Engineer: The target is a DUF4760 domain-containing protein from an unclassified Polynucleobacter.

Target sequence: MDCNYFTARDWAYLAVSAVTISGGLVAFFWKLRADSKIASYRETIAYIDRHAAELKKGWHKAENQTASAEEIKAFLNRLEQLAGLVNKKAFDNDLVYESFWSYYYYPLQEPKIKVFLEKARINDDAVYSHYLNLANEWSSRISEEETSTSAI

Starting minibinder: MTPEELERLHQETLAEVKDAILGDDDEAAVRAIERGVEVLREAYVNSPDPALVAITKNELAHDVMKLRLQ

Predicted structure:
Amino acid sequence: MDCNYFTARDWAYLAVSAVTISGGLVAFFWKLRADSKIASYRETIAYIDRHAAELKKGWHKAENQTASAEEIKAFLNRLEQLAGLVNKKAFDNDLVYESFWSYYYYPLQEPKIKVFLEKARINDDAVYSHYLNLANEWSSRISEEETSTSAI
Amino acid sequence: MTPEELERLHQETLAEVKDAILGDDDEAAVRAIERGVEVLREAYVNSPDPALVAITKNELAHDVMKLRLQ
Repeated sequence: MDCNYFTARDWAYLAVSAVTISGGLVAFFWKLRADSKIASYRETIAYIDRHAAELKKGWHKAENQTASAEEIKAFLNRLEQLAGLVNKKAFDNDLVYESFWSYYYYPLQEPKIKVFLEKARINDDAVYSHYLNLANEWSSRISEEETSTSAI
Repeated sequence: MTPEELERLHQETLAEVKDAILGDDDEAAVRAIERGVEVLREAYVNSPDPALVAITKNELAHDVMKLRLQ
């Protein structure tokens, strides 16, 4: 039996996934075919579908400096809730990463959001802690993606 | 790349992936994903709004995974 044929084909897919910026999404595309966690993935996707438009709207206002304090609060509360579900293993970490990692990176560069977080957490560092912990957990992974983009 | 061009790329890539899945051609789906993501990577490097490009990639990834799970 020629196991090398199947192994070589499998390694080719893995190598393409590991080398390209698309590698995580491609790896997930193949993984979803036979994974026993299908119900969990569907639940995570449904949550993202329900909240994606409001998150994008909130980010747009934050990026354009037009968000009120109440709008920043709603935006961060939604991301804190999602991060909590990931931390408690209710949602798949890698799936949420591929769908939403930008919302755990770019808002932390916005002065109004930095100030809001600082004020909200002055007396209680548990406030938004799930958001900040997930952002920190993903920071090296995001850095690798940006490095890979510039590697050429 | 303008916001309109990014959205067009997103929808064109998604349409290609959907056609490949409907045709039971997973390799074609992977090639469509790689092509779309490579264009997004190139757009990211010179973008005046890298967050928008990253969000577009996130939205594409979400829609691709949603199609795969249907």

All structures and binding changes here are computed predictions, not laboratory measurements.

Take A54→Q + N58→S + R68→T in the binder. A54 rests on target W101 and Y106, N58 hydrogen-bonds to target S102 and the E98 backbone, and R68 lies against target F29, L32 and R33. How well is this mutant predicted to bind?

Analyst: Probably far less well, with no reliable pose. Serine may be too short for asparagine's hydrogen bonds, though any of the substitutions could be responsible.

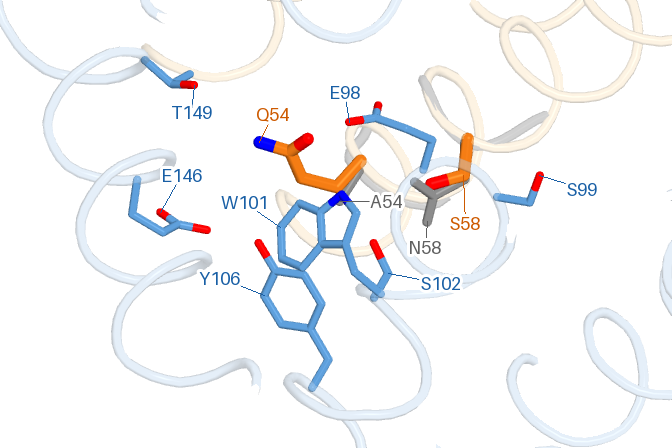
A54→Q and N58→S near target E98, W101, S102 and Y106, with old side chains gray, new ones orange and target residues blue. Each close-up shows one of several predicted models, with close polar atoms joined by dashes; the text follows the consensus of the predictions, so the two can differ.

Engineer: In the binder, R41 touches target I21, T149 and I152, and A51 touches target W59 and Y106. What does R41→Q + A51→S + R68→Y do to predicted affinity?

Analyst: It leaves it about the same, so the baseline stays. Q41 hydrogen-bonds to the target backbone at E145 and S148, S51 hydrogen-bonds to target E63, and Y68 meets target F28 and F29. These gains may offset contacts lost around target F29 and W30.

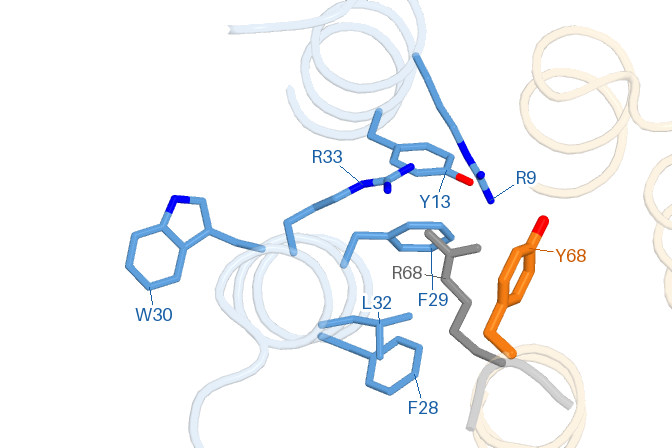
R68→Y near target F28, F29 and R33.

Engineer: Binder K57 forms a salt bridge with target E145, and binder R68 hydrogen-bonds to the target's F29 backbone. Tag K57→T + R68→F as better, worse or a tie.

Analyst: Far worse in the prediction, without a dependable pose. Since the mutant with tyrosine at 68 ties, a ring there seems tolerable, making the lost salt bridge a suspect.

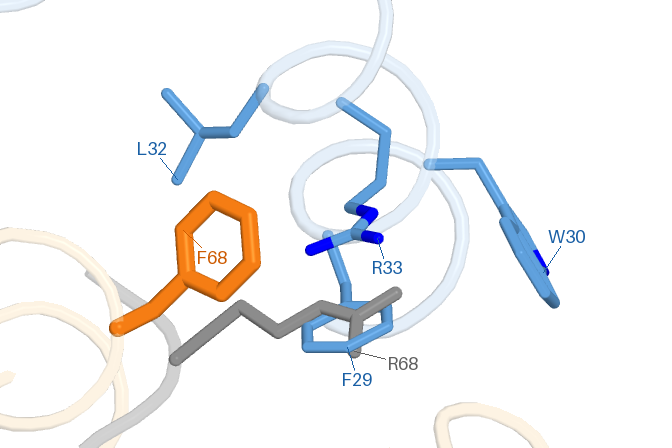
R68→F beside target F29, L32 and R33.

Engineer: Binder E59 pairs with target K56. Is the target predicted to be held less tightly after A51→M + E59→L + R68→H?

Analyst: Yes, far less tightly, and no convincing complex emerges. Leucine cannot form that salt bridge, and methionine may crowd target W59 and Y106.

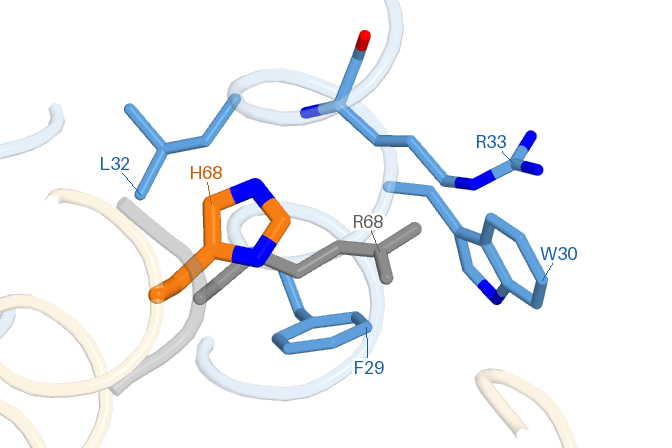
R68→H with target F29, L32 and R33.

Engineer: In the binder, E27 has no lasting partner, E34 grazes target S22 and V26, and I55 packs against target W59 and Y103. How does E27→G + E34→T + I55→A affect the modelled bound state?

Analyst: It is destabilised. G27 makes no lasting contact, T34 finds target Y13, and A55 only brushes target S102. Losing isoleucine's aromatic neighbours is a plausible cost, and glycine may also loosen the helix.

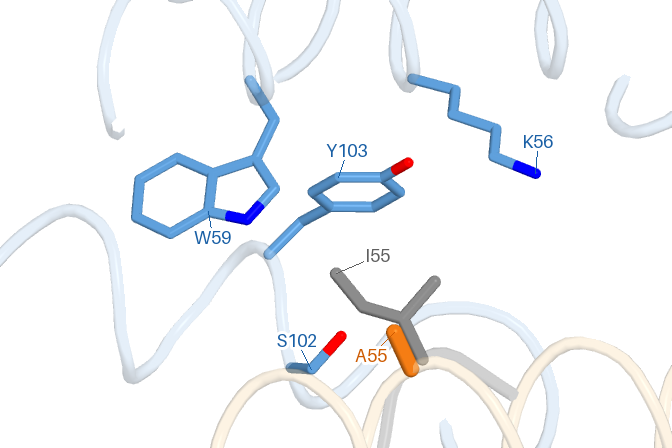
I55→A near target W59, S102 and Y103.

Engineer: Returning to the binder's lightly engaged E34 and its hydrogen-bonding R68, what is the prediction for E34→Y + R68→L?

Analyst: It probably binds less well. Y34 reaches target L14, while L68 keeps only target F29 and cannot make the backbone hydrogen bond. Binder I21, D26 and V30 also lose contacts, so the cost may be spread out.

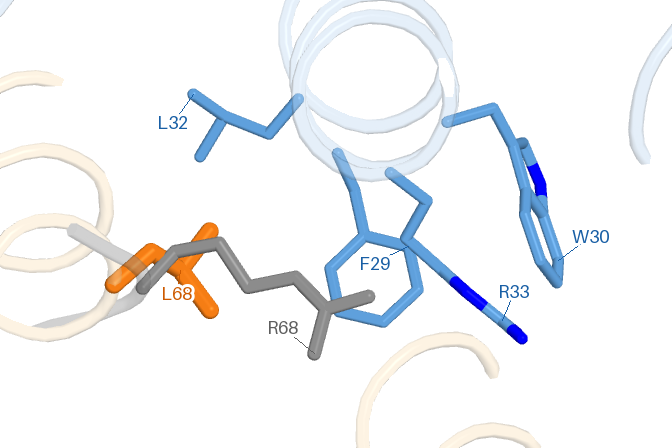
R68→L against target F29, W30 and R33.

Engineer: Binder A51, N58 and E59 face target W59, S102 and K56 respectively. What does A51→Y + N58→Y + E59→Y do to computed affinity?

Analyst: It reduces it sharply, leaving no trustworthy pose. The large rings probably overfill this face of the helix while removing asparagine's hydrogen bonds and the salt bridge.

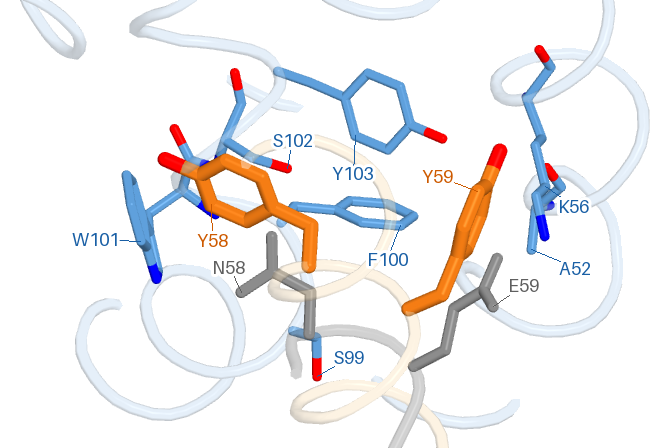
N58→Y and E59→Y overlaid on the baseline pose, near target K56, S102 and Y103.

Engineer: Binder I33 touches target L25 and F29. Binder H62 sits against target I45 and I48 and hydrogen-bonds to target D49. Which tag does I33→M + N58→Q + H62→W get?

Analyst: Much worse, as predicted binding goes, and its placement is uncertain. Glutamine keeps the amide of N58 but may overshoot its partners, and tryptophan may not fit histidine's space.

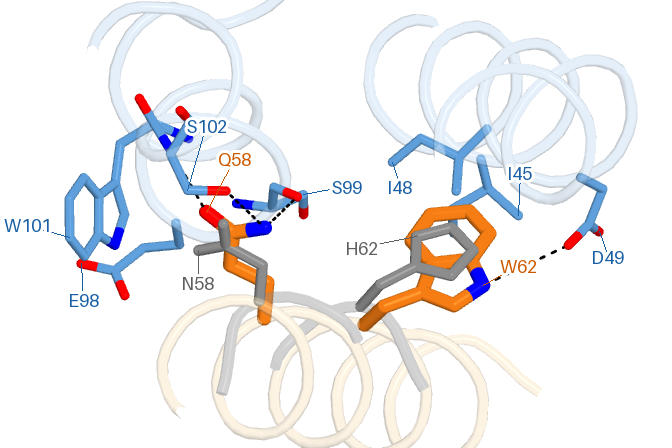
N58→Q and H62→W among target I45, D49, E98 and S102.

Engineer: Both N58 and R68 in the binder hydrogen-bond to target backbone. Does N58→I + R68→I loosen predicted binding?

Analyst: Yes, greatly, with no credible pose. Isoleucine's side chain cannot hydrogen-bond. Every mutant replacing N58 fares badly, which suggests a precise polar fit, although that position never changes alone.

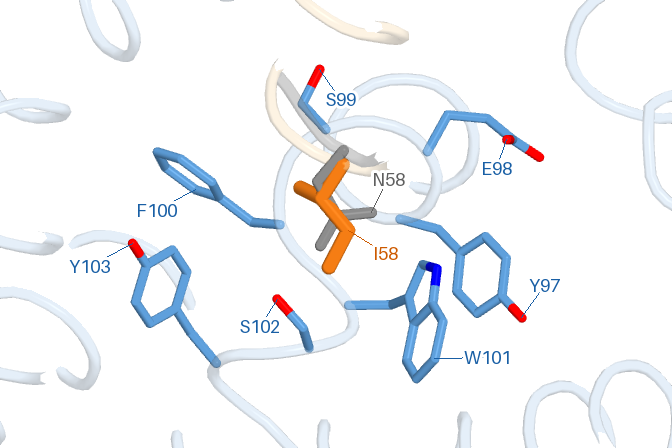
N58→I overlaid on the baseline pose, beside target E98, S99 and S102.

Engineer: In the binder, V37 touches target I21 and S22, A61 touches target L25 and E98, and M65 touches target F28, L32 and L95. How does the modelled complex respond to V37→L + A61→K + M65→F?

Analyst: It is stabilised, and this mutant becomes the baseline. L37 moves onto target L25, and K61 adds a salt bridge to target E98. F65 keeps methionine's partners and adds target L25, I45 and E98. A better-filled hydrophobic pocket beside a charge pair could explain the gain, but the contributions cannot be separated.

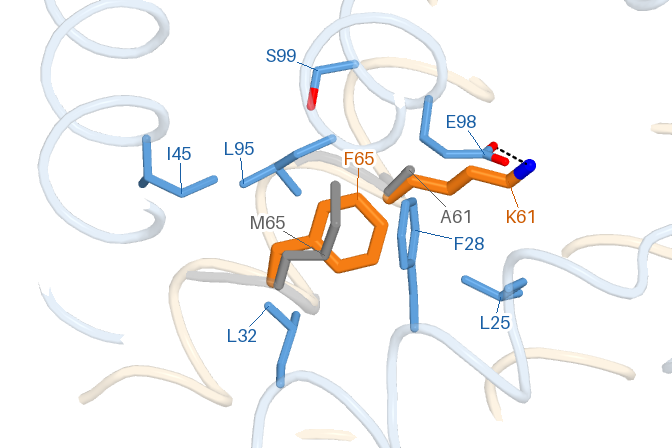
M65→F and A61→K with target F28, L32, I45, L95 and E98.

Engineer: Binder A51 and A54 both lie against target Y106. Binder L69 contacts target L32, Y41 and R42. How well should A51→L + A54→L + L69→Y bind?

Analyst: Probably far less well, as the prediction finds no firm pose. The alanines may let the helix sit close to the target's aromatic rings, where leucines would push it away.

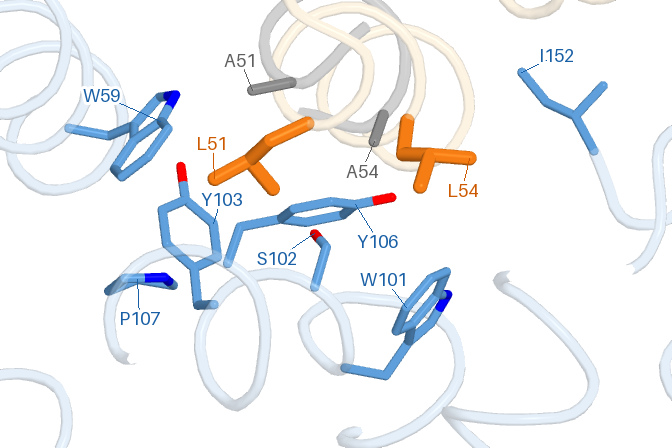
A51→L and A54→L facing target W59, W101 and Y106.

Engineer: Binder K61 now pairs with target E98, and binder L69 still lies by target Y41. What happens to predicted affinity with K61→E + L69→I?

Analyst: It falls steeply, and the pose is unresolved. Glutamate would turn the attraction to target E98 into repulsion. Isoleucine's different branching may matter too.

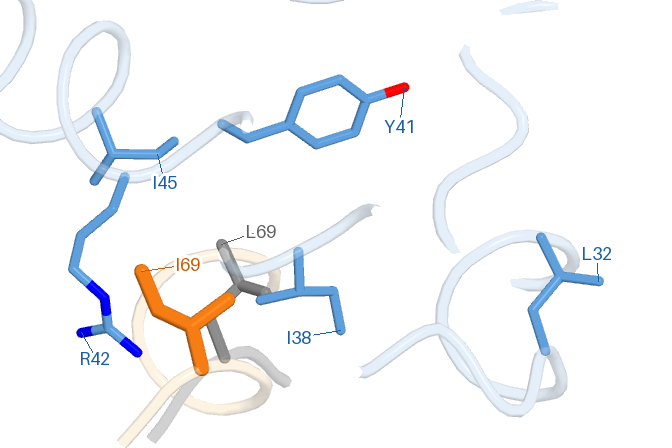
L69→I near target L32, Y41 and R42.

Engineer: Binder V30 touches target F29, while binder A51 and H62 still meet target Y106 and D49 respectively. Is V30→Y + A51→Y + H62→L better, worse or a tie?

Analyst: The prediction is far worse, with no reliable arrangement. Leucine gives up the hydrogen bond to target D49, and tyrosine again brings bulk to position 51.

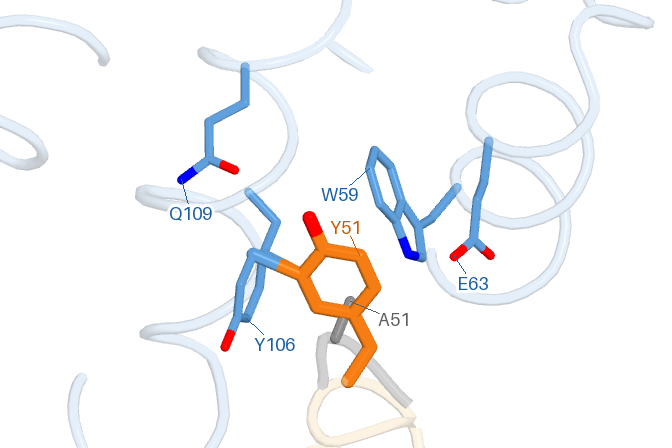
A51→Y beside target W59, E63 and Y106.

Engineer: Binder K66 lies on target I45 and forms a salt bridge with target D49. Binder L69 has a backbone hydrogen bond to target R42. Is the predicted grip weaker after K66→R + L69→F?

Analyst: No, it is tighter, and this becomes the baseline. R66 preserves the salt bridge. F69 keeps the hydrogen bond and packs among target F29, L32, I38, Y41 and I45. That broader hydrophobic contact is the likelier explanation, though neither substitution is isolated. The earlier tyrosine mutant may have suffered from its hydroxyl or its accompanying leucines.

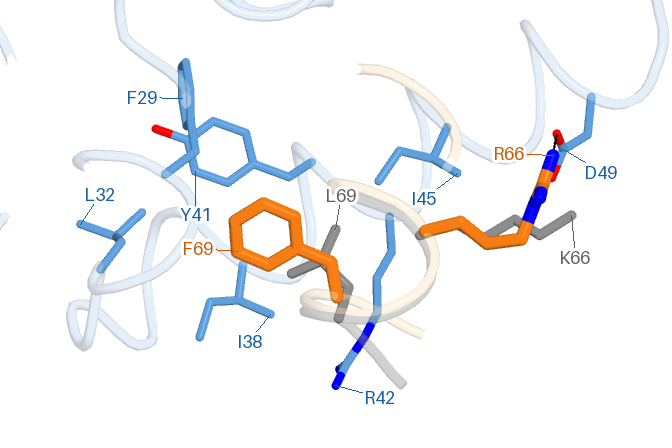
L69→F and K66→R with target F29, I38, Y41, I45 and D49.

Engineer: Binder A51 remains by target W59, binder K61 contacts target V26 and E98, and binder Q70 skims target R42. What is the impact of A51→E + K61→R + Q70→L on the computed bound state?

Analyst: It is strongly destabilised, with no dependable pose. Arginine keeps the positive charge, so suspicion falls more on E51, which is larger than alanine and could repel target E63.

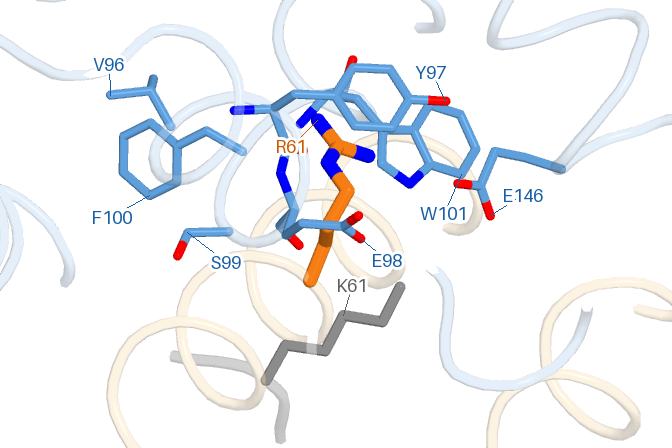
K61→R overlaid on the baseline pose, near target E98, W101 and E146.

Engineer: Binder L37 now rests on target G23 and V26, and binder A54 on target W101 and Y106. How does L37→M + A54→I fare in the prediction?

Analyst: It probably binds far less well. M37 retains only target G23. I54 keeps both aromatic partners, but binder Y44 loses its hydrogen bond to target Y106, and binder N58 loses its bond to the target's E98 backbone. Extra bulk at 54 may be prying these neighbours away.

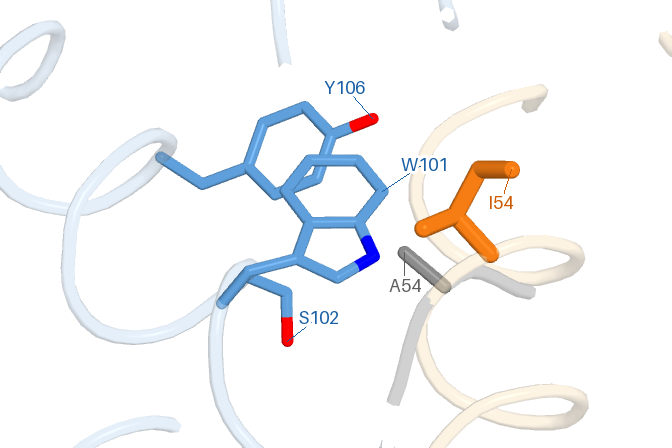
A54→I against target W101, S102 and Y106.

Engineer: Binder D26 forms a salt bridge with target R33, and binder E27 just reaches target K31. What does D26→A + E27→P do to expected affinity?

Analyst: It reduces it greatly. Neither new residue holds a contact and the pose shifts, with binder F65 leaving target I45 and binder F69 losing its hydrogen bond. The missing salt bridge, or proline disturbing the helix, could be the cause.

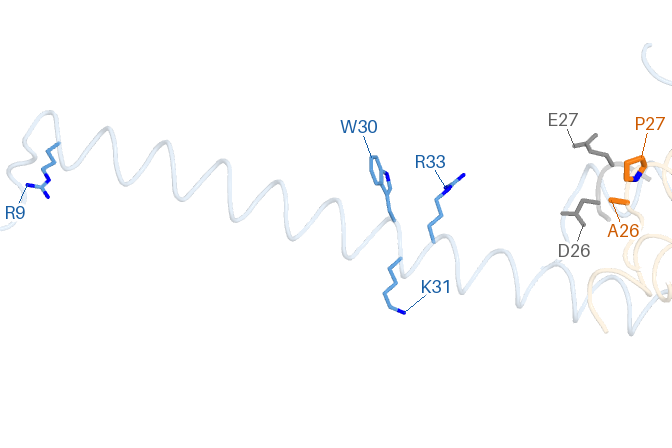
D26→A and E27→P near target K31 and R33.

Engineer: In the binder, Y44 hydrogen-bonds to target Y106, D49 sits near the like-charged target E63, and K57 now pairs with target E146. How would you tag Y44→R + D49→E + K57→D?

Analyst: Worse, by prediction. R44 lies against target W101 without the hydrogen bond, E49 has no steady partner, and D57 only grazes target E98 and W101. Giving up both polar links and putting an acid near the target's glutamates probably accounts for it.

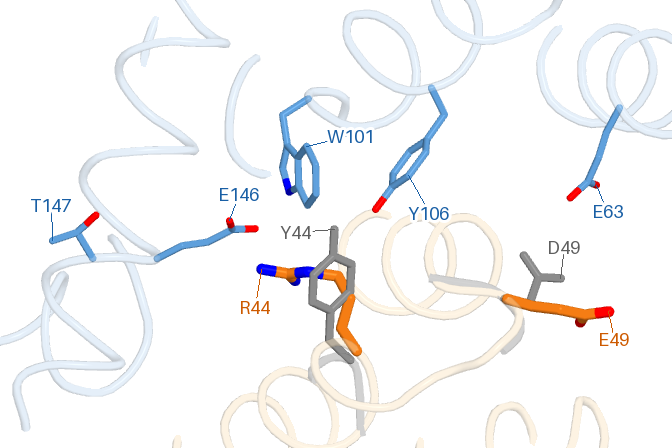
Y44→R and D49→E near target E63, W101 and Y106.

Engineer: Binder H62 and R66 both engage target D49, and binder A54 still touches target W101. Does A54→G + H62→F + R66→A weaken modelled binding?

Analyst: Yes, severely, and no convincing pose remains. Neither new side chain at 62 or 66 can bond to target D49, while glycine removes a packing methyl group and may destabilise the helix.

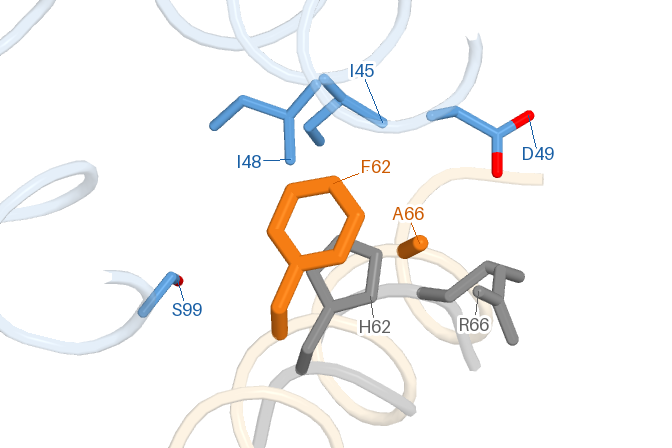
H62→F and R66→A around target I45, I48 and D49.

Engineer: Which design comes out best overall?

Analyst: The one carrying V37→L + A61→K + M65→F + K66→R + L69→F. It is predicted to bind far better than the starting design, with a confidently modelled interface.

Its sequence: MTPEELERLHQETLAEVKDAILGDDDEAAVRAIERGLEVLREAYVNSPDPALVAITKNELKHDVFRLRFQ

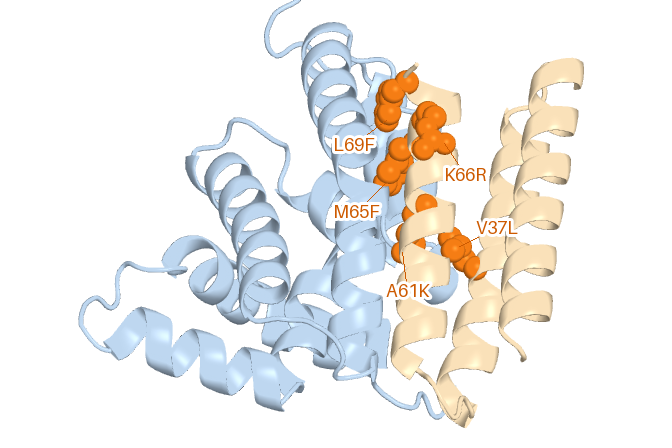
The final complex, with the target pale blue, the binder pale orange and side chains that differ from the start as orange spheres.

Engineer: What does this target want from a binder?

Analyst: The predictions favor a third helix that is small-sided at one end, polar in the middle and aromatic at the other end. Binder positions 51 and 54 suit alanine against target W59, W101 and Y106, with serine apparently tolerated at 51 and isoleucine alongside at 55. Binder N58 supplies hydrogen bonds to target S102 and the E98 backbone. Phenylalanines at 65 and 69 fill the hydrophobic surface around target F29, I45 and L95, while binder I33 and L37 cover target V26.

Charges should complement the target: binder D26 with target R33, K57 with target E146, E59 with target K56, and K61 with target E98. Binder H62 and R66 share target D49, and binder Y44 bonds to target Y106.

The predictions disfavor bulk at 51 or 54, replacing N58 or H62, removing or reversing the paired charges, and glycine or proline within the helices. Because every mutant combines substitutions, these preferences for individual positions remain inferences.